Side-chain replacements in a minibinder directed at protoporphyrinogen oxidase

The site on this Actinomycetes protoporphyrinogen oxidase posed a problem of mixed chemistry. It combined a polar loop rich in threonine and glycine, short strands, and helices on which nonpolar side chains lay among charged ones. A binder covering such a surface must exclude water from the nonpolar parts while finding partners for the polar groups it buries. All structures and changes in binding described here were computational predictions, and none was measured in the laboratory.

The target sequence, which may represent one domain of the enzyme, was: MATICICYGTTDGQTAEVAEYVAAGIRELGHVARVVDLKDPADVALDGVDAVLVGASIHMNSHASYVVNFVKANLTTLRSLPSAFVSVSLSAYGDPARATGYIEQFCAQTGWQPNASIAVAGALRYTRYGVVKRGLMKQVAREKNLSTDTSVDAVYTDWDAVSAFTRDFISKIAVRT

The starting binder, a minibinder of 63 residues, was: MSPLRQLLSSLDPEEFAAIVEAAKNSDEFSEEDFAEIYEEAKRRGNKKILSDLIDFFADRFGD

Predicted structure:
Amino acid sequence: MATICICYGTTDGQTAEVAEYVAAGIRELGHVARVVDLKDPADVALDGVDAVLVGASIHMNSHASYVVNFVKANLTTLRSLPSAFVSVSLSAYGDPARATGYIEQFCAQTGWQPNASIAVAGALRYTRYGVVKRGLMKQVAREKNLSTDTSVDAVYTDWDAVSAFTRDFISKIAVRT
Amino acid sequence: MSPLRQLLSSLDPEEFAAIVEAAKNSDEFSEEDFAEIYEEAKRRGNKKILSDLIDFFADRFGD
Repeated sequence: MATICICYGTTDGQTAEVAEYVAAGIRELGHVARVVDLKDPADVALDGVDAVLVGASIHMNSHASYVVNFVKANLTTLRSLPSAFVSVSLSAYGDPARATGYIEQFCAQTGWQPNASIAVAGALRYTRYGVVKRGLMKQVAREKNLSTDTSVDAVYTDWDAVSAFTRDFISKIAVRT
Repeated sequence: MSPLRQLLSSLDPEEFAAIVEAAKNSDEFSEEDFAEIYEEAKRRGNKKILSDLIDFFADRFGD
């Protein structure tokens, strides 16, 4: 039984959904999962944690600065533990080179080399958008051949890939027995 | 027509392209500003700028 900290930053909530899905998978494997929203940095405690997974969405063409700052501030601990990075972006659907580029940028910015990383497609959260953003993202969807039905959210996250990544990461964590 | 749209419509092609690049490299342009820029690029029929803006929007405003 291990304790895994899942630390995330999100813009429209899709990365939080991914973080909770990872946590559920960890718990089904018989481990303890702690889910931490990095917008509340005062409650992050990595003491006694056996592994760390960081999840972050793309916003303003990069990962949020508070996630970058968290990783920098905890870099020694992150390097000493099994660690993973989950990058969430709409570009991960259909443009894997761009999505991989964001992961590389994050690793360069922070100096962190996680043991594993994955780029995961996000969602068109139309029902959470204001009128202007909904119009812009509808046009993005049209050009990328995604859903333009703005009355419902469209989720492009490959949950099987998230599950497989989670199981693989957990299988590689050194078990203290 | 908004003041931003009036300004954009008055630009020559090089000035308009420069404004698009400046906006993409700035945090100070709002979603509303980018909607105006997009509509002007559409009015001009500039397919390269439109394609660049679509990719930019996916990464700037998507999750």

This binder could not be placed reliably on the target. A script chose the replacements, and each new design was made from, and compared with, the best obtained so far, termed the working design. Replacements always refer to the binder.

1. Relative to the starting design, Ala35Leu with Phe57Lys was predicted to weaken the association with the target. The first enlarged a nonpolar side chain in the binder's third helix, and the second put a charge in place of an aromatic ring in the fourth. Neither design had a dependable pose, so contacts could not explain the result, and the pair was discarded.

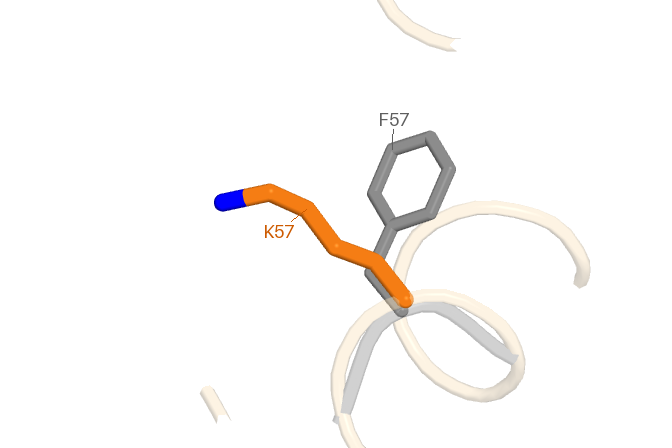
Phe57Lys, with the old binder laid onto the new pose and no target residue near enough to draw; close-ups show old side chains in gray, new ones in orange and target residues in blue. These views use one predicted model apiece and draw its polar contacts as dashes; only those that persist from model to model count as bonds in the text.

2. Glu31Gly was likely detrimental to binding the target. It removed an acidic side chain from the third helix and may have loosened that helix, since glycine allows great backbone freedom. The binder's placement remained uncertain, and the starting design was retained.

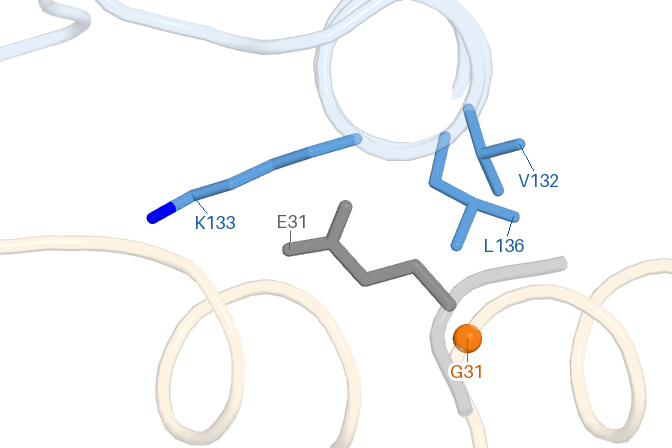
Glu31Gly, with target Val132, Lys133 and Leu136.

3. When Asp63Gln was introduced, the modelled complex was tighter. A defined pose emerged, in which the backbone of this last binder residue hydrogen-bonded to target Thr10, Thr11 and Asp12. The glutamine also rested against target Ser57, Val88, Ser89 and Gly122 and bonded to the backbone of Ala123. Removing a negative side chain near the target's Asp12 plausibly made this pocket easier to occupy. This became the working design.

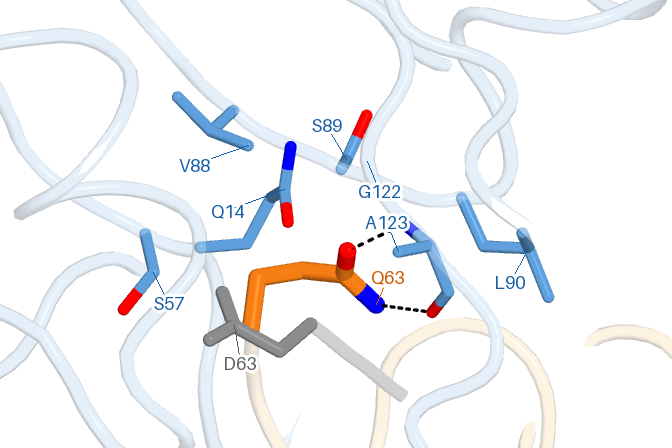
Asp63Gln, with target residues including Ser57, Val88, Ser89, Gly122 and Ala123.

4. Phe57Ala with Gln63Lys was expected to weaken the complex greatly. Binder Phe57 had lain against target Leu136 and Val140, while Gln63 had occupied the polar pocket. With the ring removed and a positive side chain at the terminus, no reliable pose remained. Either change could have been responsible, and neither was kept.

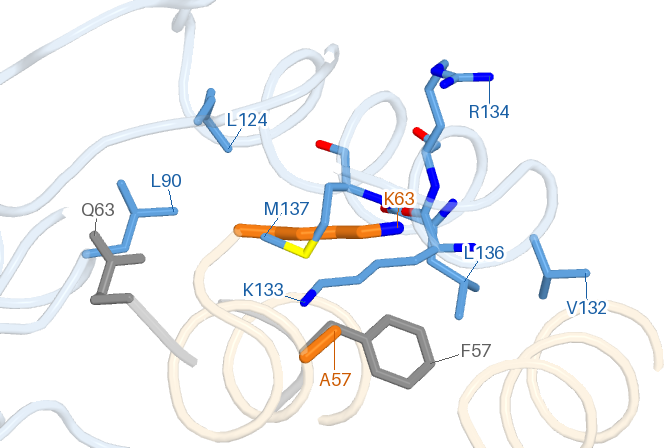
Gln63Lys and Phe57Ala laid onto the earlier design's pose, with target residues including Leu90, Leu124, Lys133, Leu136 and Met137.

5. Relative to the working design, Glu32Gln left the predicted association essentially unaltered. The glutamate, in the third helix, had packed against target Val132, which the glutamine only grazed. A nonpolar neighbour offers nothing to a charge, which may explain why neutralizing it mattered little. Glu32 was retained.

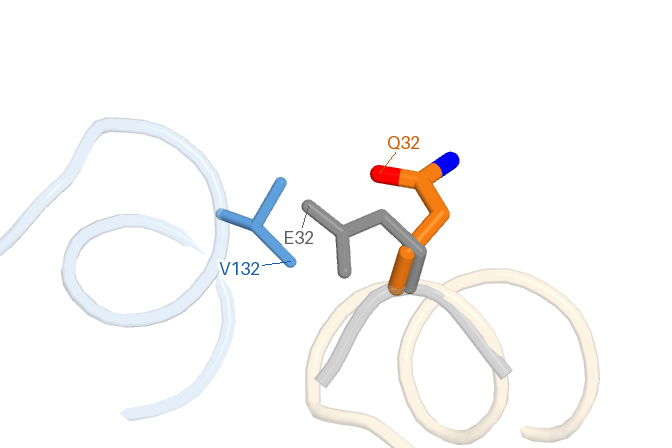
Glu32Gln, with target Val132.

6. Phe57Trp was likely to be severely detrimental to binding. Phenylalanine had covered target Leu136 and Val140, whereas with tryptophan the binder could no longer be positioned with confidence. The larger indole presumably did not fit between the binder's fourth helix and this nonpolar face, and it was rejected.

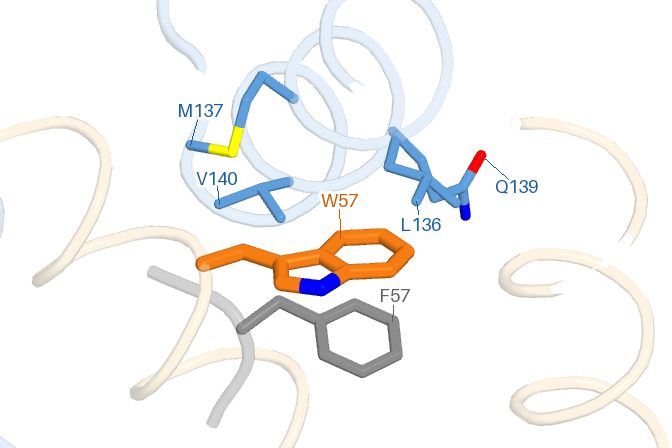
Phe57Trp, with target Leu136, Met137, Gln139 and Val140.

7. When Asp59Tyr, Arg60Met and Gly62Arg were introduced together, the computed complex was far weaker. Binder Asp59 had hydrogen-bonded to the side chains of target Ser91 and Tyr102 and the backbone of Leu90 and Ser91. Binder Arg60 had engaged target His59 and Met60, and Gly62 had lightly brushed the target near Thr11 and Asp12. The defined pose disappeared. Lost hydrogen bonds and added bulk were both plausible, inseparable causes, and the design was dropped.

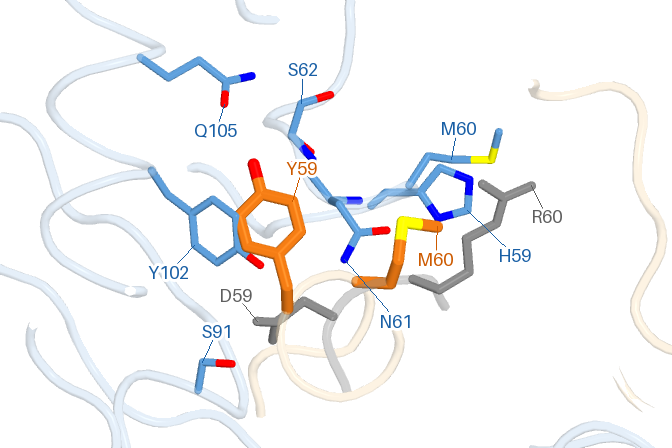
Asp59Tyr and Arg60Met laid onto the earlier design's pose, with target residues including His59, Met60, Asn61, Ser91 and Tyr102.

8. Phe34Leu was expected to strengthen the complex. Neither side chain at this third-helix position made lasting contact with the target, but the interface shifted elsewhere. Binder Asp27 gained a hydrogen bond to target His59, and binder Glu39 one to target Gln139. Binder Tyr38 exchanged its bond to Gln139 for packing on target Leu136, while binder Ile54 left target Gln139 and Val140. The smaller side chain may have let the binder's helices settle differently. It was carried forward.

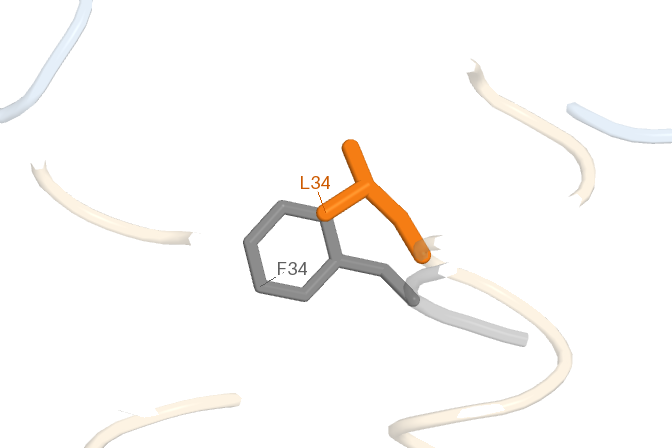
Phe34Leu, with no target residue close enough to be drawn.

9. Relative to the working design, Asp55Asn strengthened the predicted association. The aspartate, in the fourth helix, had formed salt bridges with target Arg98 and Lys144, but also lay near the like-charged target Asp95. Asparagine still packed on Arg98 and hydrogen-bonded to Lys144. Relief from repulsion, or the lower cost of burying a neutral amide, apparently outweighed the lost salt bridges. Asn55 entered the working design.

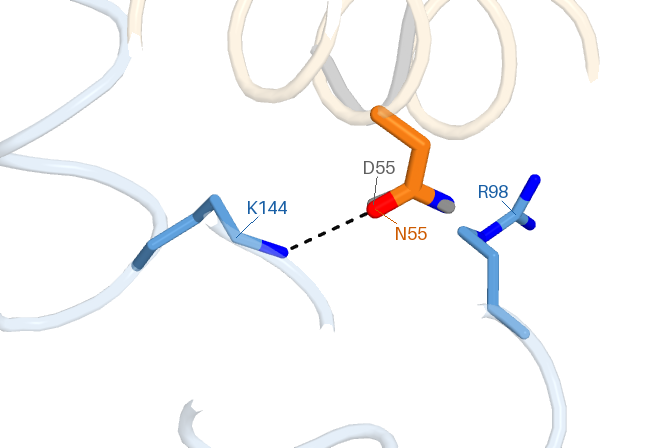
Asp55Asn, with target Arg98 and Lys144.

10. Phe57Ala, now made alone, was likely to be highly detrimental to binding. Where the ring had packed on target Leu136 and Val140, the methyl group scarcely reached Met137 and Val140. Binder Ile54 gained contact with Val140, but binder Lys42 lost its hydrogen bond to target Gln139. The nonpolar patch was probably left poorly covered, which could also have sufficed to impair design 4. Phe57 was retained.

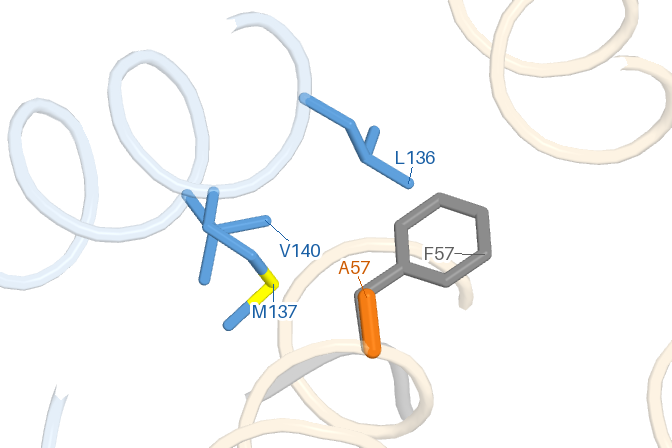
Phe57Ala, with target Leu136, Met137 and Val140.

11. When Gly62Met was introduced, the modelled complex was much weaker. The glycine, in the binder's terminal loop, had made a backbone-to-backbone hydrogen bond with target Ala123. Methionine left no dependable pose and was rejected. The close approach of the two backbones probably allowed little room for a side chain.

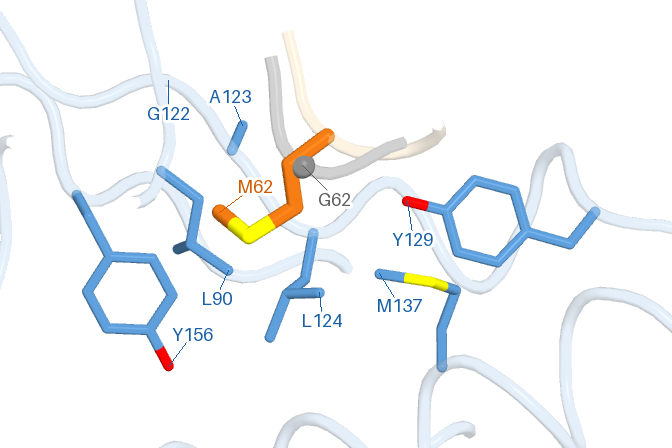
Gly62Met, with target residues including Leu90, Ala123, Leu124, Tyr129 and Met137.

12. The combination of Phe57Tyr, Ala58Tyr and Gly62Leu was expected to weaken the complex severely. It enlarged binder residues that had met target Leu136 and Val140, Lys144, and Ala123, respectively, and the binder lost its defined placement. The preceding design suggested that bulk at position 62 could account for this, so neither tyrosine could be judged separately. All were discarded.

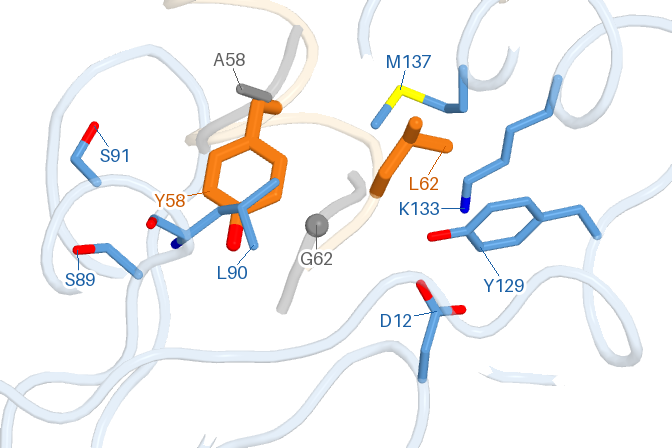
Gly62Leu and Ala58Tyr laid onto the earlier design's pose, with target residues including Leu90, Ser91, Tyr129 and Met137.

13. Relative to the working design, Ala58Phe was predicted to weaken the association. The alanine, in the fourth helix, had packed on target Lys144, and the ring additionally reached Leu90, Ser91, Val140 and Leu146. These broader contacts did not explain the loss, although crowding in a space suited to a methyl group might have. Ala58 stayed.

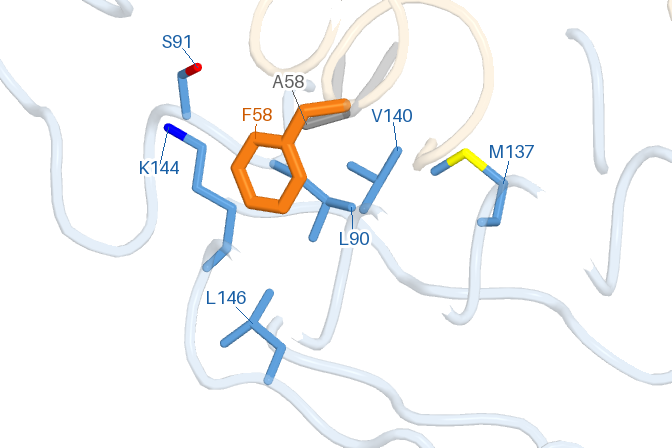
Ala58Phe, with target Leu90, Ser91, Met137, Val140, Lys144 and Leu146.

14. Gly62Ala was likely detrimental to binding. The added methyl group packed on target Leu90 and Leu124, but the backbone bond to Ala123 disappeared, as did the packing of binder Asp59 on target Ser91. Even the smallest carbon side chain thus seemed to displace the terminal loop, consistent with the heavier penalty for methionine. Glycine was kept.

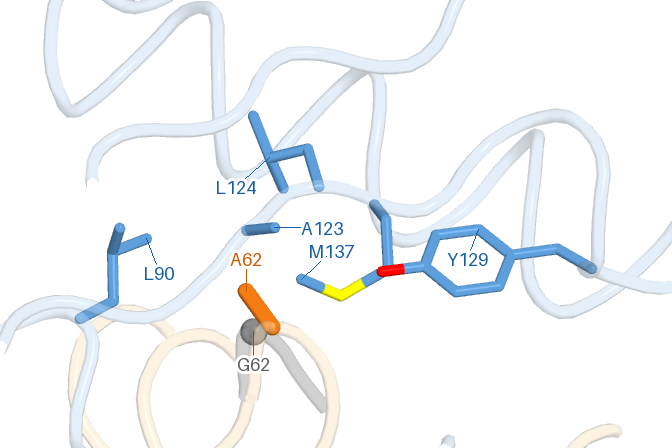
Gly62Ala, with target Leu90, Ala123, Leu124, Tyr129 and Met137.

15. When Glu31Asp was introduced, the computed complex was about as stable as before. Glutamate had packed on target Lys133, and aspartate touched both Lys133 and Val132. Each kept a negative charge near the lysine, unlike the earlier glycine, so side-chain length appeared unimportant here. The working design was unchanged.

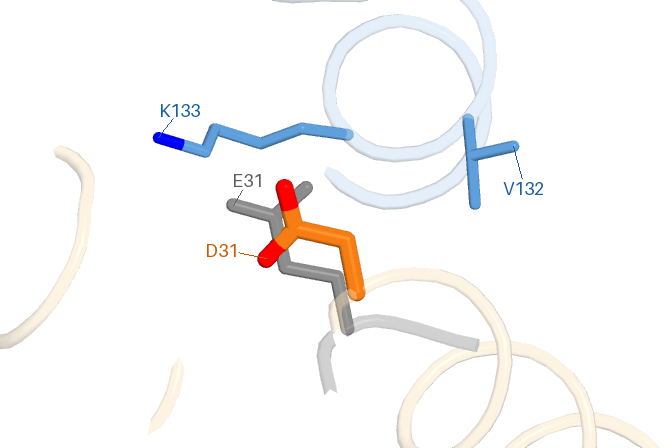
Glu31Asp, with target Val132 and Lys133.

16. Gln63Ala was expected to leave the complex largely unchanged. The glutamine had hydrogen-bonded to target Thr11 and Ser57 and the backbone of Ile58, and its own backbone to Ala123. Alanine instead bonded through its backbone to target Thr10 and Gln14 and packed on Ser57 and Val88, while binder Glu31 gained a salt bridge with target Lys133. The amide therefore seemed dispensable, suggesting that design 3 had benefited mainly from losing the aspartate. Gln63 was retained.

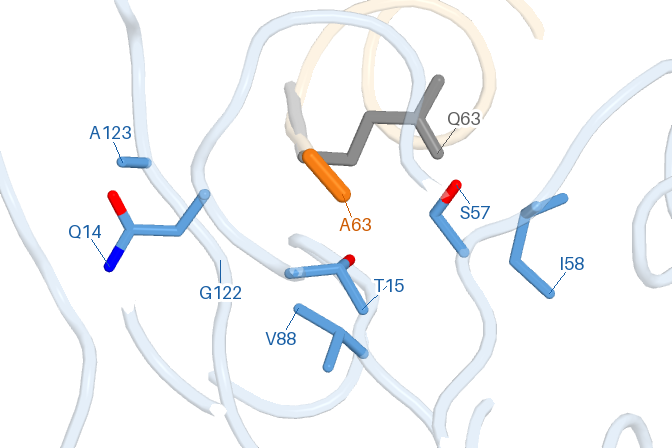
Gln63Ala, with target residues including Gln14, Thr15, Ser57, Ile58 and Val88.

17. Relative to the working design, Glu32Val, Asp59Met and Gln63Glu together weakened the predicted association. Binder position 32 still only grazed target Val132. Met59 touched target Asn61 but gave up the aspartate's hydrogen bonds to Leu90, Ser91 and Tyr102. Glu63 bonded extensively to the target segment from Thr10 to Thr15, yet brought a like charge near Asp12. The contacts gained in design 8 were also lost. The missing Asp59 network and the repulsion were both credible causes, and the set was rejected.

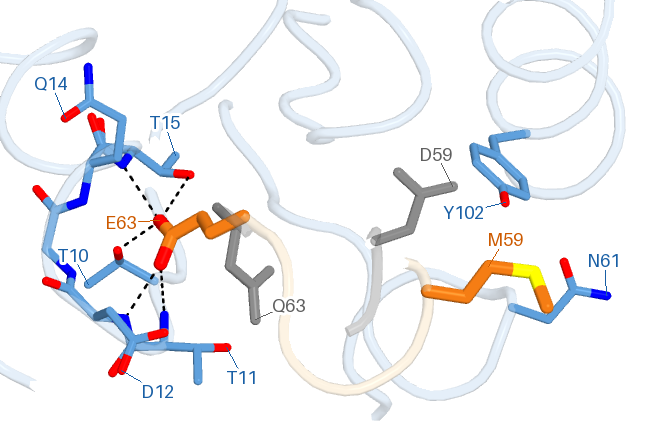
Gln63Glu and Asp59Met, with target Thr10 to Thr15, Asn61 and Tyr102.

18. Lys24Gln with Phe57Leu was likely beneficial for binding. The lysine, in the binder's second helix, had only brushed target Met60 and Asn61, whereas glutamine hydrogen-bonded to Asn61. Leucine preserved the packing on target Leu136 and Val140, indicating that this patch accepted a medium-sized nonpolar side chain without needing a ring. The gain could not be assigned to either replacement, and both were carried forward.

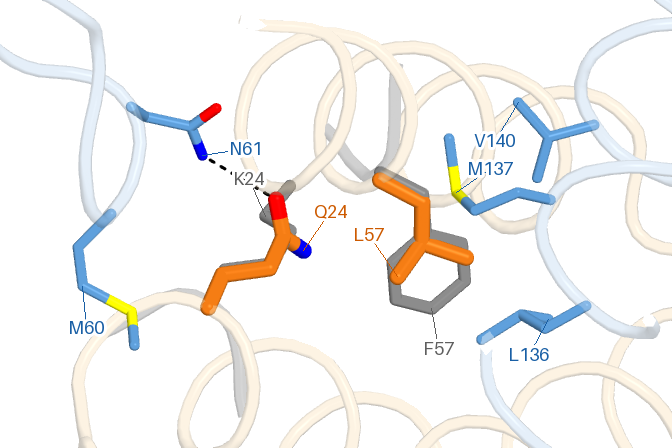
Phe57Leu and Lys24Gln, with target Met60, Asn61, Leu136, Met137 and Val140.

19. When Ser26Lys, Ile54Thr and Arg60Lys were introduced, the modelled complex was tighter. Binder loop position 26 remained in glancing contact with target Met60. Thr54 kept the isoleucine's packing on target Lys144 but not on Glu143, and Lys60 hydrogen-bonded to target His59, where arginine had packed on His59 and Met60. Binder Tyr38 gained contact with target Val140. Binder Gln63 traded its bonds to the target backbone at Ile58 and Ala123 for bonds to Thr10 and Thr15, and binder Gln24 lost its bond to target Asn61. Polar side chains may have suited these polar neighbours, but no contribution was isolated. All three were adopted.

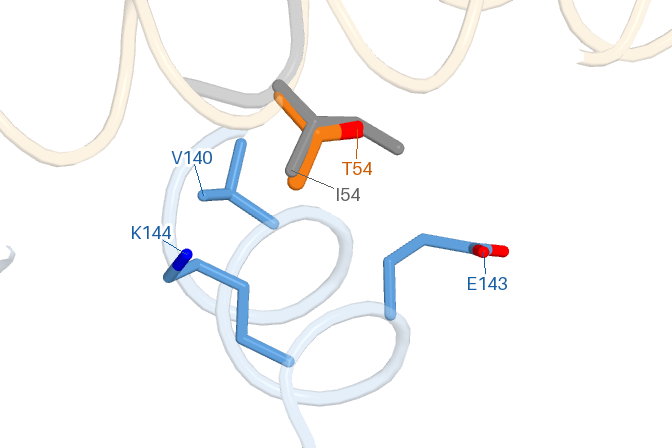
Ile54Thr, with target Val140, Glu143 and Lys144.

Design 19 was the best overall, with a confidently modelled interface and far better predicted binding than the starting design. It carried Lys24Gln, Ser26Lys, Phe34Leu, Ile54Thr, Asp55Asn, Phe57Leu, Arg60Lys and Asp63Gln.

Its sequence was: MSPLRQLLSSLDPEEFAAIVEAAQNKDEFSEEDLAEIYEEAKRRGNKKILSDLTNFLADKFGQ

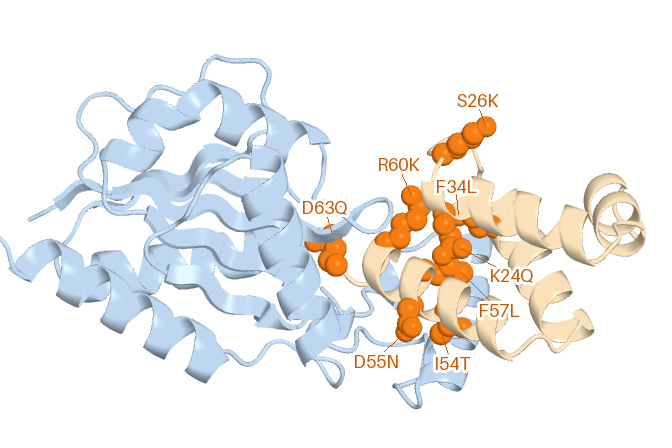
The whole final complex, with the target in pale blue, the binder in pale orange and side chains that differ from the start as orange spheres.

The predictions favored an interface carried mainly by the binder's fourth helix and terminal loop. Position 57 called for leucine or phenylalanine against target Leu136 and Val140, a patch also covered by binder Tyr38. Alanine was preferred at position 58, glycine at 62 beside the target's Ala123 backbone, and neutral asparagine at 55 near target Arg98 and Lys144. At position 63, glutamine or alanine suited the polar pocket around target Thr10 to Thr15. Binder Asp59 bonded to target Leu90, Ser91 and Tyr102 and finally formed a salt bridge with Arg98, although it was never replaced alone. Binder Asp27 and Lys60 supplied hydrogen bonds to target His59, and binder Phe61 packed on target Lys133 and Met137.

Away from this core, the models favored leucine at binder position 34 and tolerated conservative changes at 31 and 32. They argued against alanine or tryptophan at 57, an aromatic ring at 58, any side chain at 62, glycine at 31 and, less certainly, an acidic side chain at 63.